# Designing an antibody Fv against a molybdopterin synthase subunit

The target is the molybdopterin synthase sulfur carrier subunit from Acidobacteriota.

Target sequence: MKVNVLFFGATADLVGSRAFETSLPETSVAADVISLLRAKYPNLRDRKLLVAVNEQYVGENTRLSNGDQLAVFTPVSGG

Starting Fv, numbered sequentially along each chain: VH: EVKLQESGGGLVQPGGSMKLSCVASGFTLIVTGMSWVRQSPEKGLEWVAEILLDEEGDATHYAESVKGKFIISRDDSKSRLYLQMNSLRAEDTGIYYCVLETLKPFGFSYWGQGTSVTVSS VL: DIQLTQSPAFMAASPGEKVTITCSVSSSINTALLHWYQQKSETSPKPWIYGASKLASGVPVRFSGSGSGTSYSLTISSMEAEDAATYYCQQVSVSQITFGGGTKLEIK

Every structure and outcome here reflects a computed view of the interface, not a laboratory measurement.

## Candidate 1

Heavy L52E and L53I change leucines resting on target Gly9 and Val76, respectively. The variant shows essentially unchanged predicted binding, so the start remains the running best. Both contacts persist, but heavy Glu52 sits near the like charge of target Asp13, and position 53 loses its backbone hydrogen bond to target Ala10. A new salt bridge from heavy Lys104 to target Glu55 may compensate.

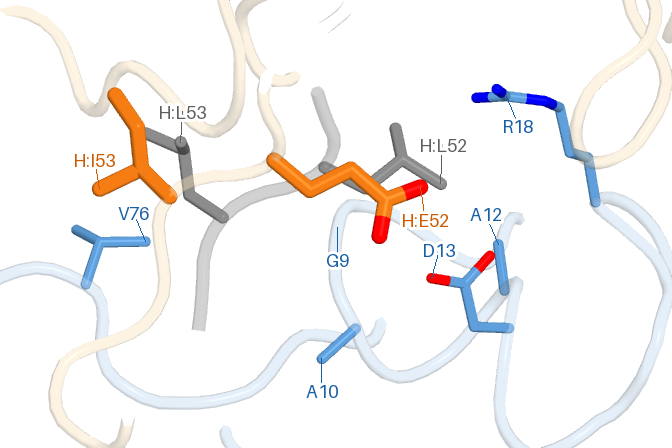
Heavy L52E and L53I near target Gly9, Asp13 and Val76, with old side chains gray, new ones orange and target residues blue. In every panel, a dashed line is a polar contact in that particular model; the text goes by what most predictions agree on, which may be fewer bonds.

## Candidate 2

Heavy F27L alters a residue grazing target Gly79, and light V92D one lying against target Arg18. The pair is likely neutral for predicted binding and is dropped. Light Asp92 forms a salt bridge with that arginine, perhaps offset by heavy Lys78 releasing target Ser77.

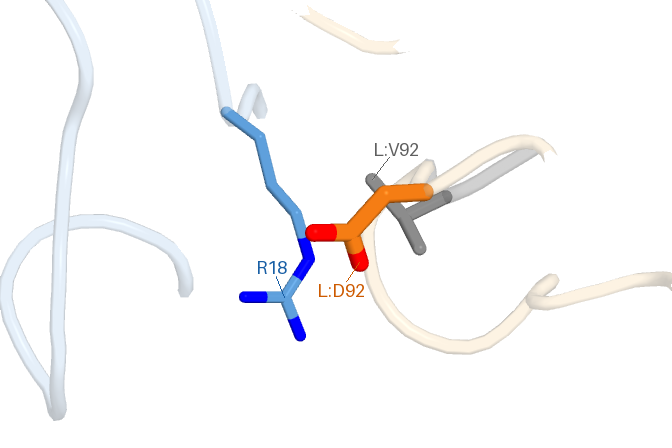
Light V92D beside target Arg18.

## Candidate 3

Heavy D54I and E101I replace two acids. Heavy Asp54 touches target Ala10, pairs with Arg47 and hydrogen-bonds to Thr74, while heavy Glu101 touches target Phe8 and pairs with Arg18. Predicted affinity falls far below that of the running best, and both swaps are dropped. The variant cannot be placed reliably, so the loss of two salt bridges is only a plausible cause.

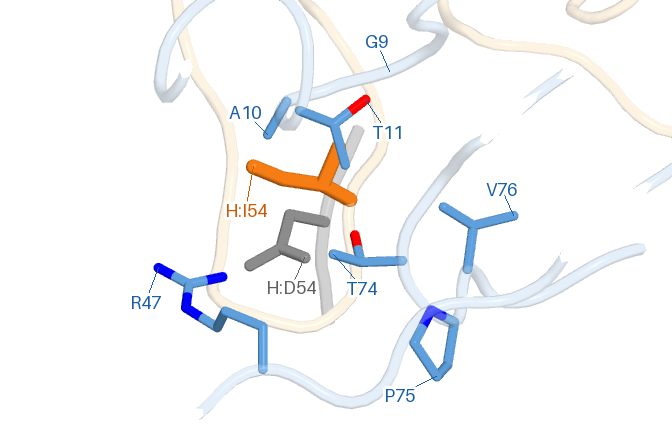
Heavy D54I, overlaid on the earlier pose, near target Ala10, Arg47 and Thr74.

## Candidate 4

Heavy L53F and light V92L enlarge side chains touching target Val76 and Arg18, respectively. Modelled engagement is comparable to the running best, which stands. Heavy Phe53 keeps the leucine's contacts, while light Leu92 only brushes the arginine, so the added bulk seems to buy nothing.

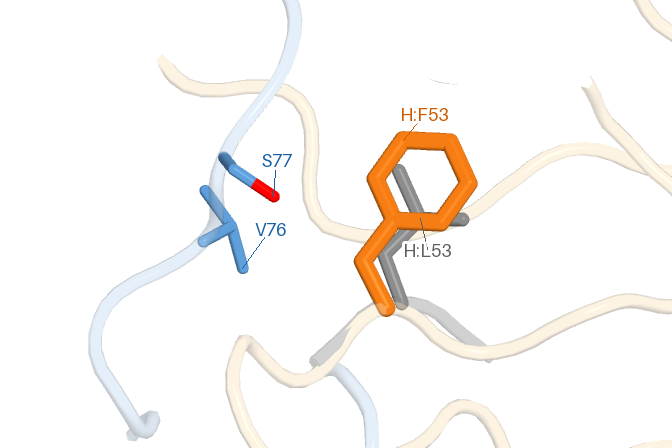
Heavy L53F beside target Val76 and Ser77.

## Candidate 5

Heavy L29I and P105Q change residues that skim target Gly79 and Glu55, respectively. With these installed, the Fv is predicted to be an equivalent binder, and neither is kept. Neither new side chain gains a firm contact, suggesting that both positions are peripheral.

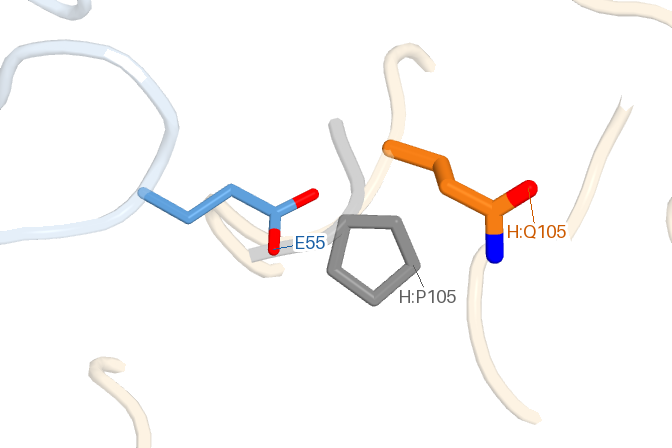
Heavy P105Q near target Glu55, with the old binder overlaid on the new pose.

## Candidate 6

Heavy L52F replaces the leucine on target Gly9, and heavy T102L a threonine that scarcely reaches target Phe8. The variant shows about the same predicted binding and is set aside. Heavy Phe52 extends to target Asp13, but the backbone bond from heavy Leu53 to target Ala10 disappears, possibly cancelling the gain.

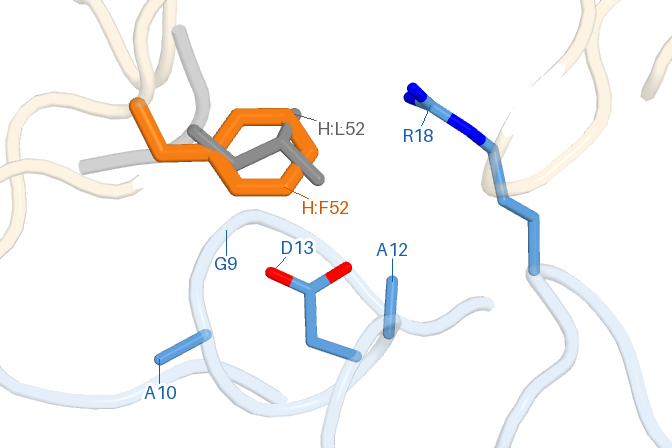
Heavy L52F near target Gly9, Ala10 and Asp13.

## Candidate 7

Heavy E101D shortens the acid paired with target Arg18, and heavy L103S replaces a leucine lying against target Phe8, Tyr57 and Phe73. The swaps are predicted to be detrimental to binding and are dropped. Heavy Asp101 loses the salt bridge, and heavy Ser103 retains only target Phe73. Shorter reach and poorer cover of the aromatic patch could both contribute.

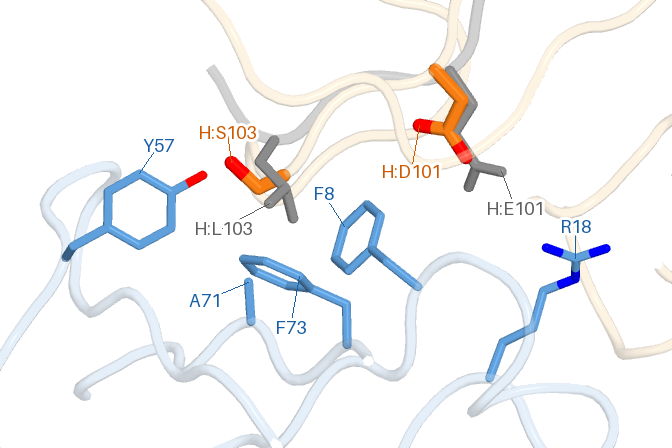
Heavy E101D and L103S near target Phe8, Arg18, Tyr57 and Phe73.

## Candidate 8

Heavy D54E lengthens the acid at target Arg47 and Thr74, while heavy F106G removes a ring touching target Leu6, Phe8, Glu55 and Ala71. Predicted affinity trails that of the running best, which stays. Heavy Glu54 keeps the salt bridge but loses the hydrogen bond to target Thr74. Heavy Gly106 makes no lasting contact and may also loosen its loop.

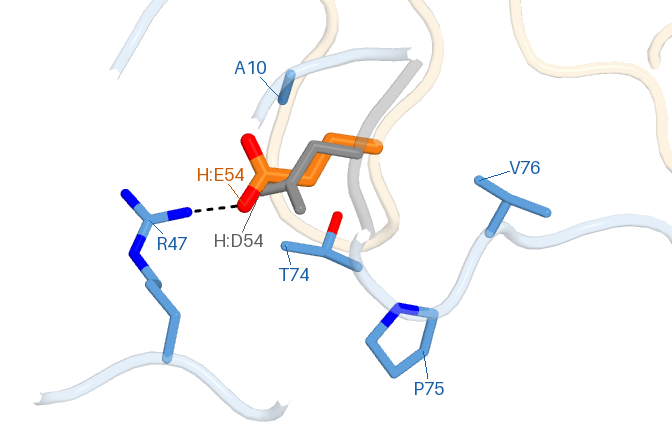
Heavy D54E near target Ala10, Arg47 and Thr74.

## Candidate 9

Light N30S changes a residue that hydrogen-bonds to target Asn4 and touches Ala19, and light S93F one with a backbone hydrogen bond to target Arg18. Modelled engagement is reduced, so neither is kept. Both bonds vanish and only glancing contacts remain, which probably explains the decline.

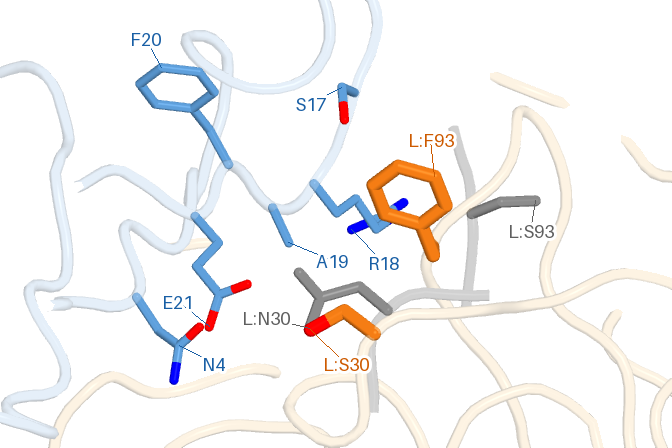
Light N30S and S93F near target Asn4, Arg18 and Ala19.

## Candidate 10

Heavy L103F enlarges the residue on target Phe8, Tyr57 and Phe73, and heavy P105V replaces the proline skimming target Glu55. The Fv is expected to be an equivalent binder, and the running best stands. Heavy Phe103 additionally reaches target Ala52, Glu55 and Ala71. Heavy Phe106, however, loses its backbone bond to target Glu55, which may offset the broader packing.

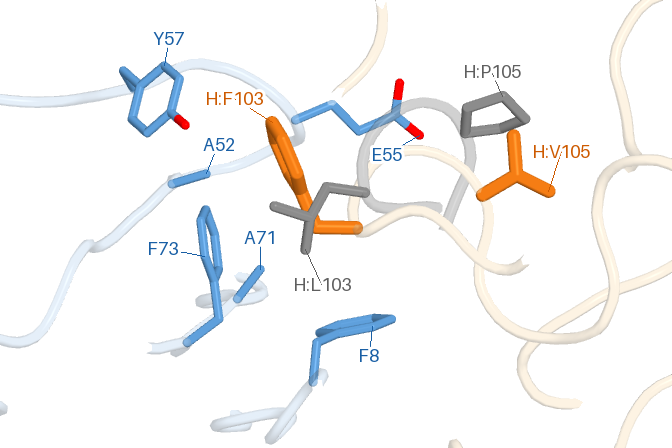
Heavy L103F and P105V near target Phe8, Glu55, Tyr57 and Phe73.

## Candidate 11

Heavy L52F changes the leucine on target Gly9, and heavy L103V the one on target Phe8, Tyr57 and Phe73. The variant shows improved predicted binding and becomes the running best. Both positions keep their partners, with heavy Phe52 adding target Ala12, Asp13 and Arg18, and heavy Val103 adding target Ala52 and Ala71.

Heavy Ile30 and Thr32 also reach target Phe73, so the compact valine may let the loops settle closer. Since L52F gave no net gain in candidate 6, the valine or the combination probably matters.

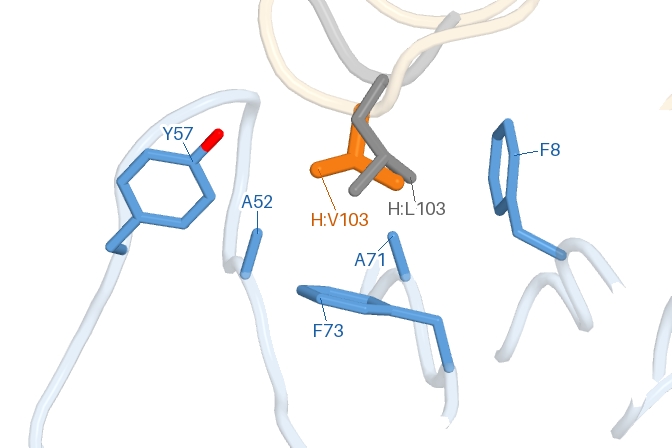
Heavy L103V near target Phe8, Ala52, Tyr57, Ala71 and Phe73.

## Candidate 12

Heavy D54I removes the acid linked to target Arg47 and Thr74, and heavy T102M alters a marginal contact with target Phe8. The pair is predicted to be severely detrimental to binding and is dropped. Heavy Ile54 retains only target Ala10, while heavy Met102 stays marginal. Position 102 tolerated leucine earlier, so the lost salt bridge and hydrogen bond are the likelier cause.

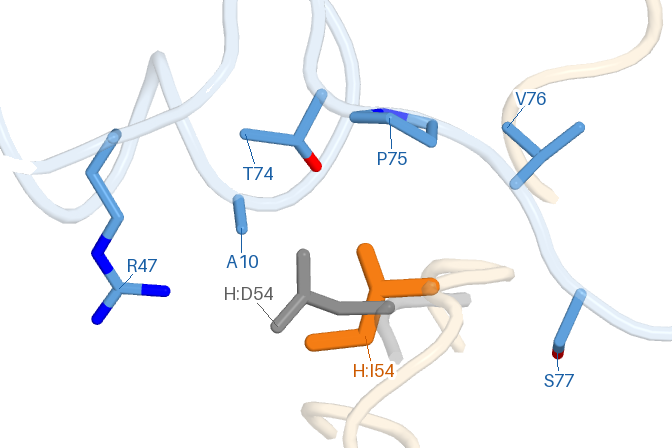
Heavy D54I near target Ala10, Arg47 and Thr74.

## Candidate 13

Heavy I30D replaces an isoleucine against target Tyr57, Phe73 and Val76, and heavy P105N the proline near target Glu55. Computed affinity trails that of the running best, so neither stays. Heavy Asp30 holds only target Tyr57, and heavy Phe106 loses its backbone bond to target Glu55. A charge probably suits the hydrophobic patch poorly.

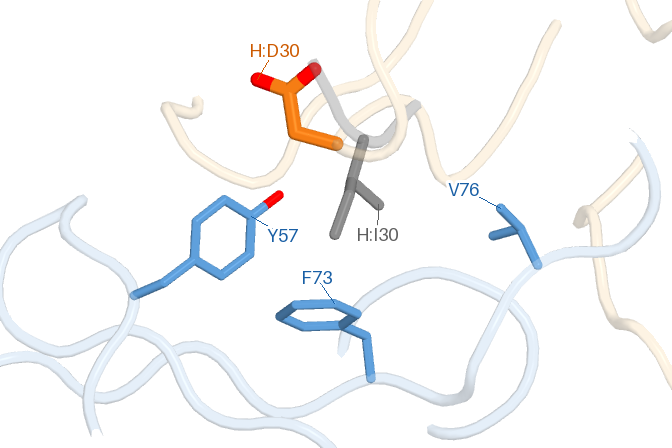
Heavy I30D near target Tyr57, Phe73 and Val76.

## Candidate 14

Light L33A trims a leucine on target Arg18 and Ala19, and light Y50F removes the hydroxyl from a tyrosine hydrogen-bonded to target Glu55. Modelled engagement is comparable, and the swaps are not retained. Light Ala33 makes little contact, while light Phe50 still rests on the glutamate. New backbone bonds from light Gly51 to target Gln69 and light Ser95 to target Arg18 may balance the losses.

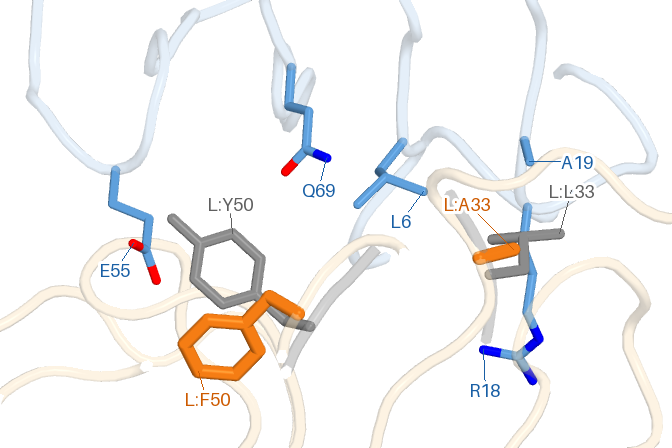
Light L33A and Y50F near target Arg18, Ala19 and Glu55.

## Candidate 15

Heavy T32V changes a residue on target Phe8 and Phe73. Heavy F106P replaces one that spans target Leu6, Phe8, Asn54, Glu55, Gln69 and Ala71. With both installed, the Fv is predicted to be a superior binder and becomes the running best.

Heavy Val32 keeps the same partners, and heavy Pro106 touches only target Phe8 and Glu55, so the contacts do not explain the gain. Valine may suit the aromatic surface better than polar threonine, or proline may stiffen CDR-H3.

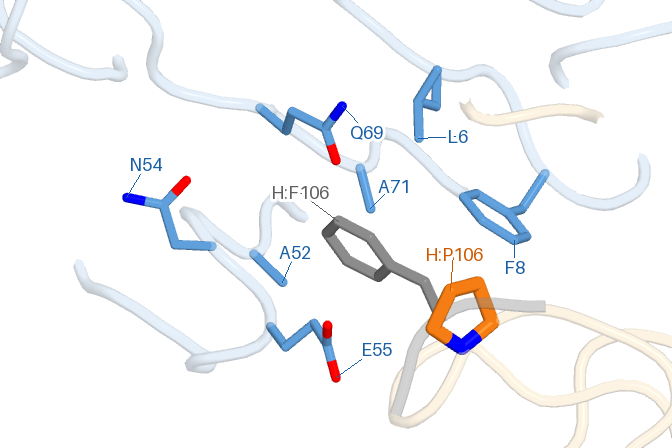
Heavy F106P near target Leu6, Phe8, Glu55 and Ala71.

## Candidate 16

Light A32D alters a contact with target Leu6, and light I97N a residue just brushing target Arg18. The variant shows greatly reduced predicted binding and is dropped. Light Asp32 gains a hydrogen bond to target Gln69 but remains against the leucine, where burying a charge may be costly. The heavy chain also loses contacts with target Val76, Ser77 and Gly78.

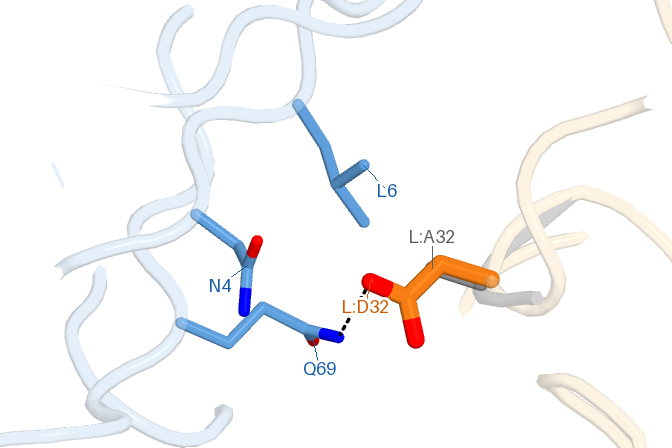
Light A32D near target Asn4, Leu6 and Gln69.

## Candidate 17

Light V92I enlarges a valine now only grazing target Arg18, and light V94Y one resting on target Gly16 and Ser17. The swaps are predicted to benefit binding and join the running best. Light Ile92 settles against the arginine, while light Tyr94 extends to target Ala12 and hydrogen-bonds to target Asp13. The tyrosine's reach and hydroxyl plausibly help, although neither swap is tested alone.

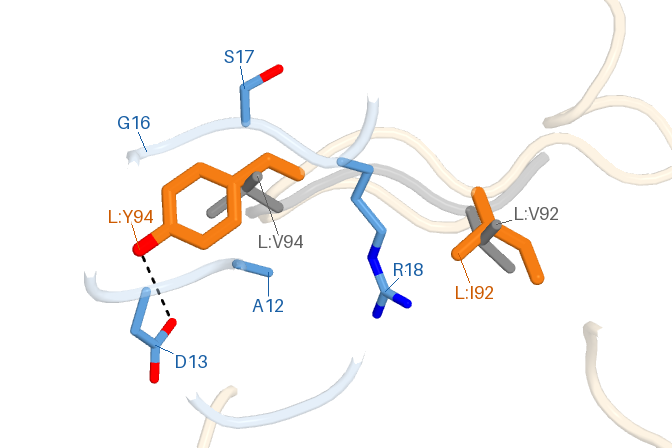
Light V92I and V94Y near target Ala12, Asp13, Gly16, Ser17 and Arg18.

## Candidate 18

Heavy E101I removes the acid paired with target Arg18, and light Y50R replaces the tyrosine that touches and hydrogen-bonds to target Glu55. Expected affinity trails that of the running best, so both are dropped. The salt bridge disappears, and light Arg50 finds no stable partner despite its complementary charge. Either loss could be responsible.

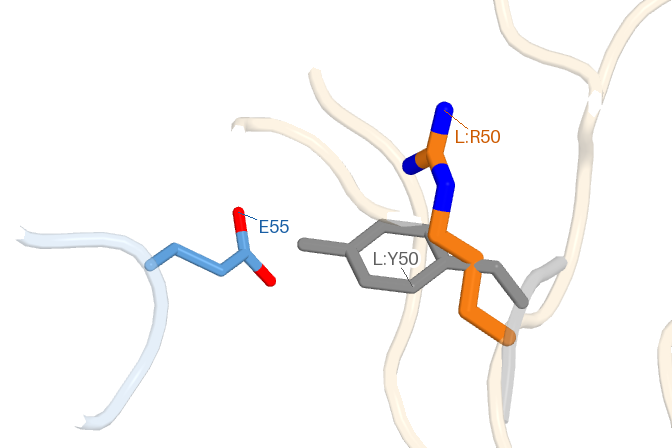
Light Y50R near target Glu55.

## The resulting design

The overall best is candidate 17, predicted to bind far better than the start, with a confidently modelled interface. It carries heavy T32V, L52F, L103V and F106P, plus light V92I and V94Y.

Final sequence: VH: EVKLQESGGGLVQPGGSMKLSCVASGFTLIVVGMSWVRQSPEKGLEWVAEIFLDEEGDATHYAESVKGKFIISRDDSKSRLYLQMNSLRAEDTGIYYCVLETVKPPGFSYWGQGTSVTVSS VL: DIQLTQSPAFMAASPGEKVTITCSVSSSINTALLHWYQQKSETSPKPWIYGASKLASGVPVRFSGSGSGTSYSLTISSMEAEDAATYYCQQISYSQITFGGGTKLEIK

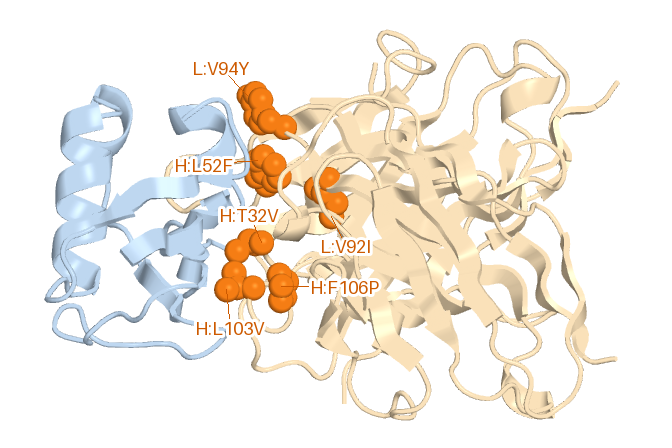
The whole final complex, with the target pale blue, the binder pale orange and side chains that differ from the start as orange spheres.

## What this target wants

Because the swaps come in pairs, preferences at single positions are inferences. The predictions favor compact nonpolar side chains over target Phe8 and Phe73, supplied by heavy Ile30, Val32, Val103 and Pro106. They also favor acids facing the arginines: heavy Asp54 and Glu56 at target Arg47, and heavy Glu50 and Glu101 at target Arg18.

Around target Asp13, the favored side chains are aromatic, namely heavy Phe52 and light Tyr94, with light Ile92 against nearby target Arg18. Light Asn30 supplies a hydrogen bond to target Asn4 that appears worth preserving.

The predictions argue against removing or resizing the acids at heavy 54 and 101, and against putting aspartate on hydrophobic surface at heavy 30 or light 32. Serine at heavy 103, glycine at heavy 106 and arginine at light 50 also appear only in designs with weaker predicted binding.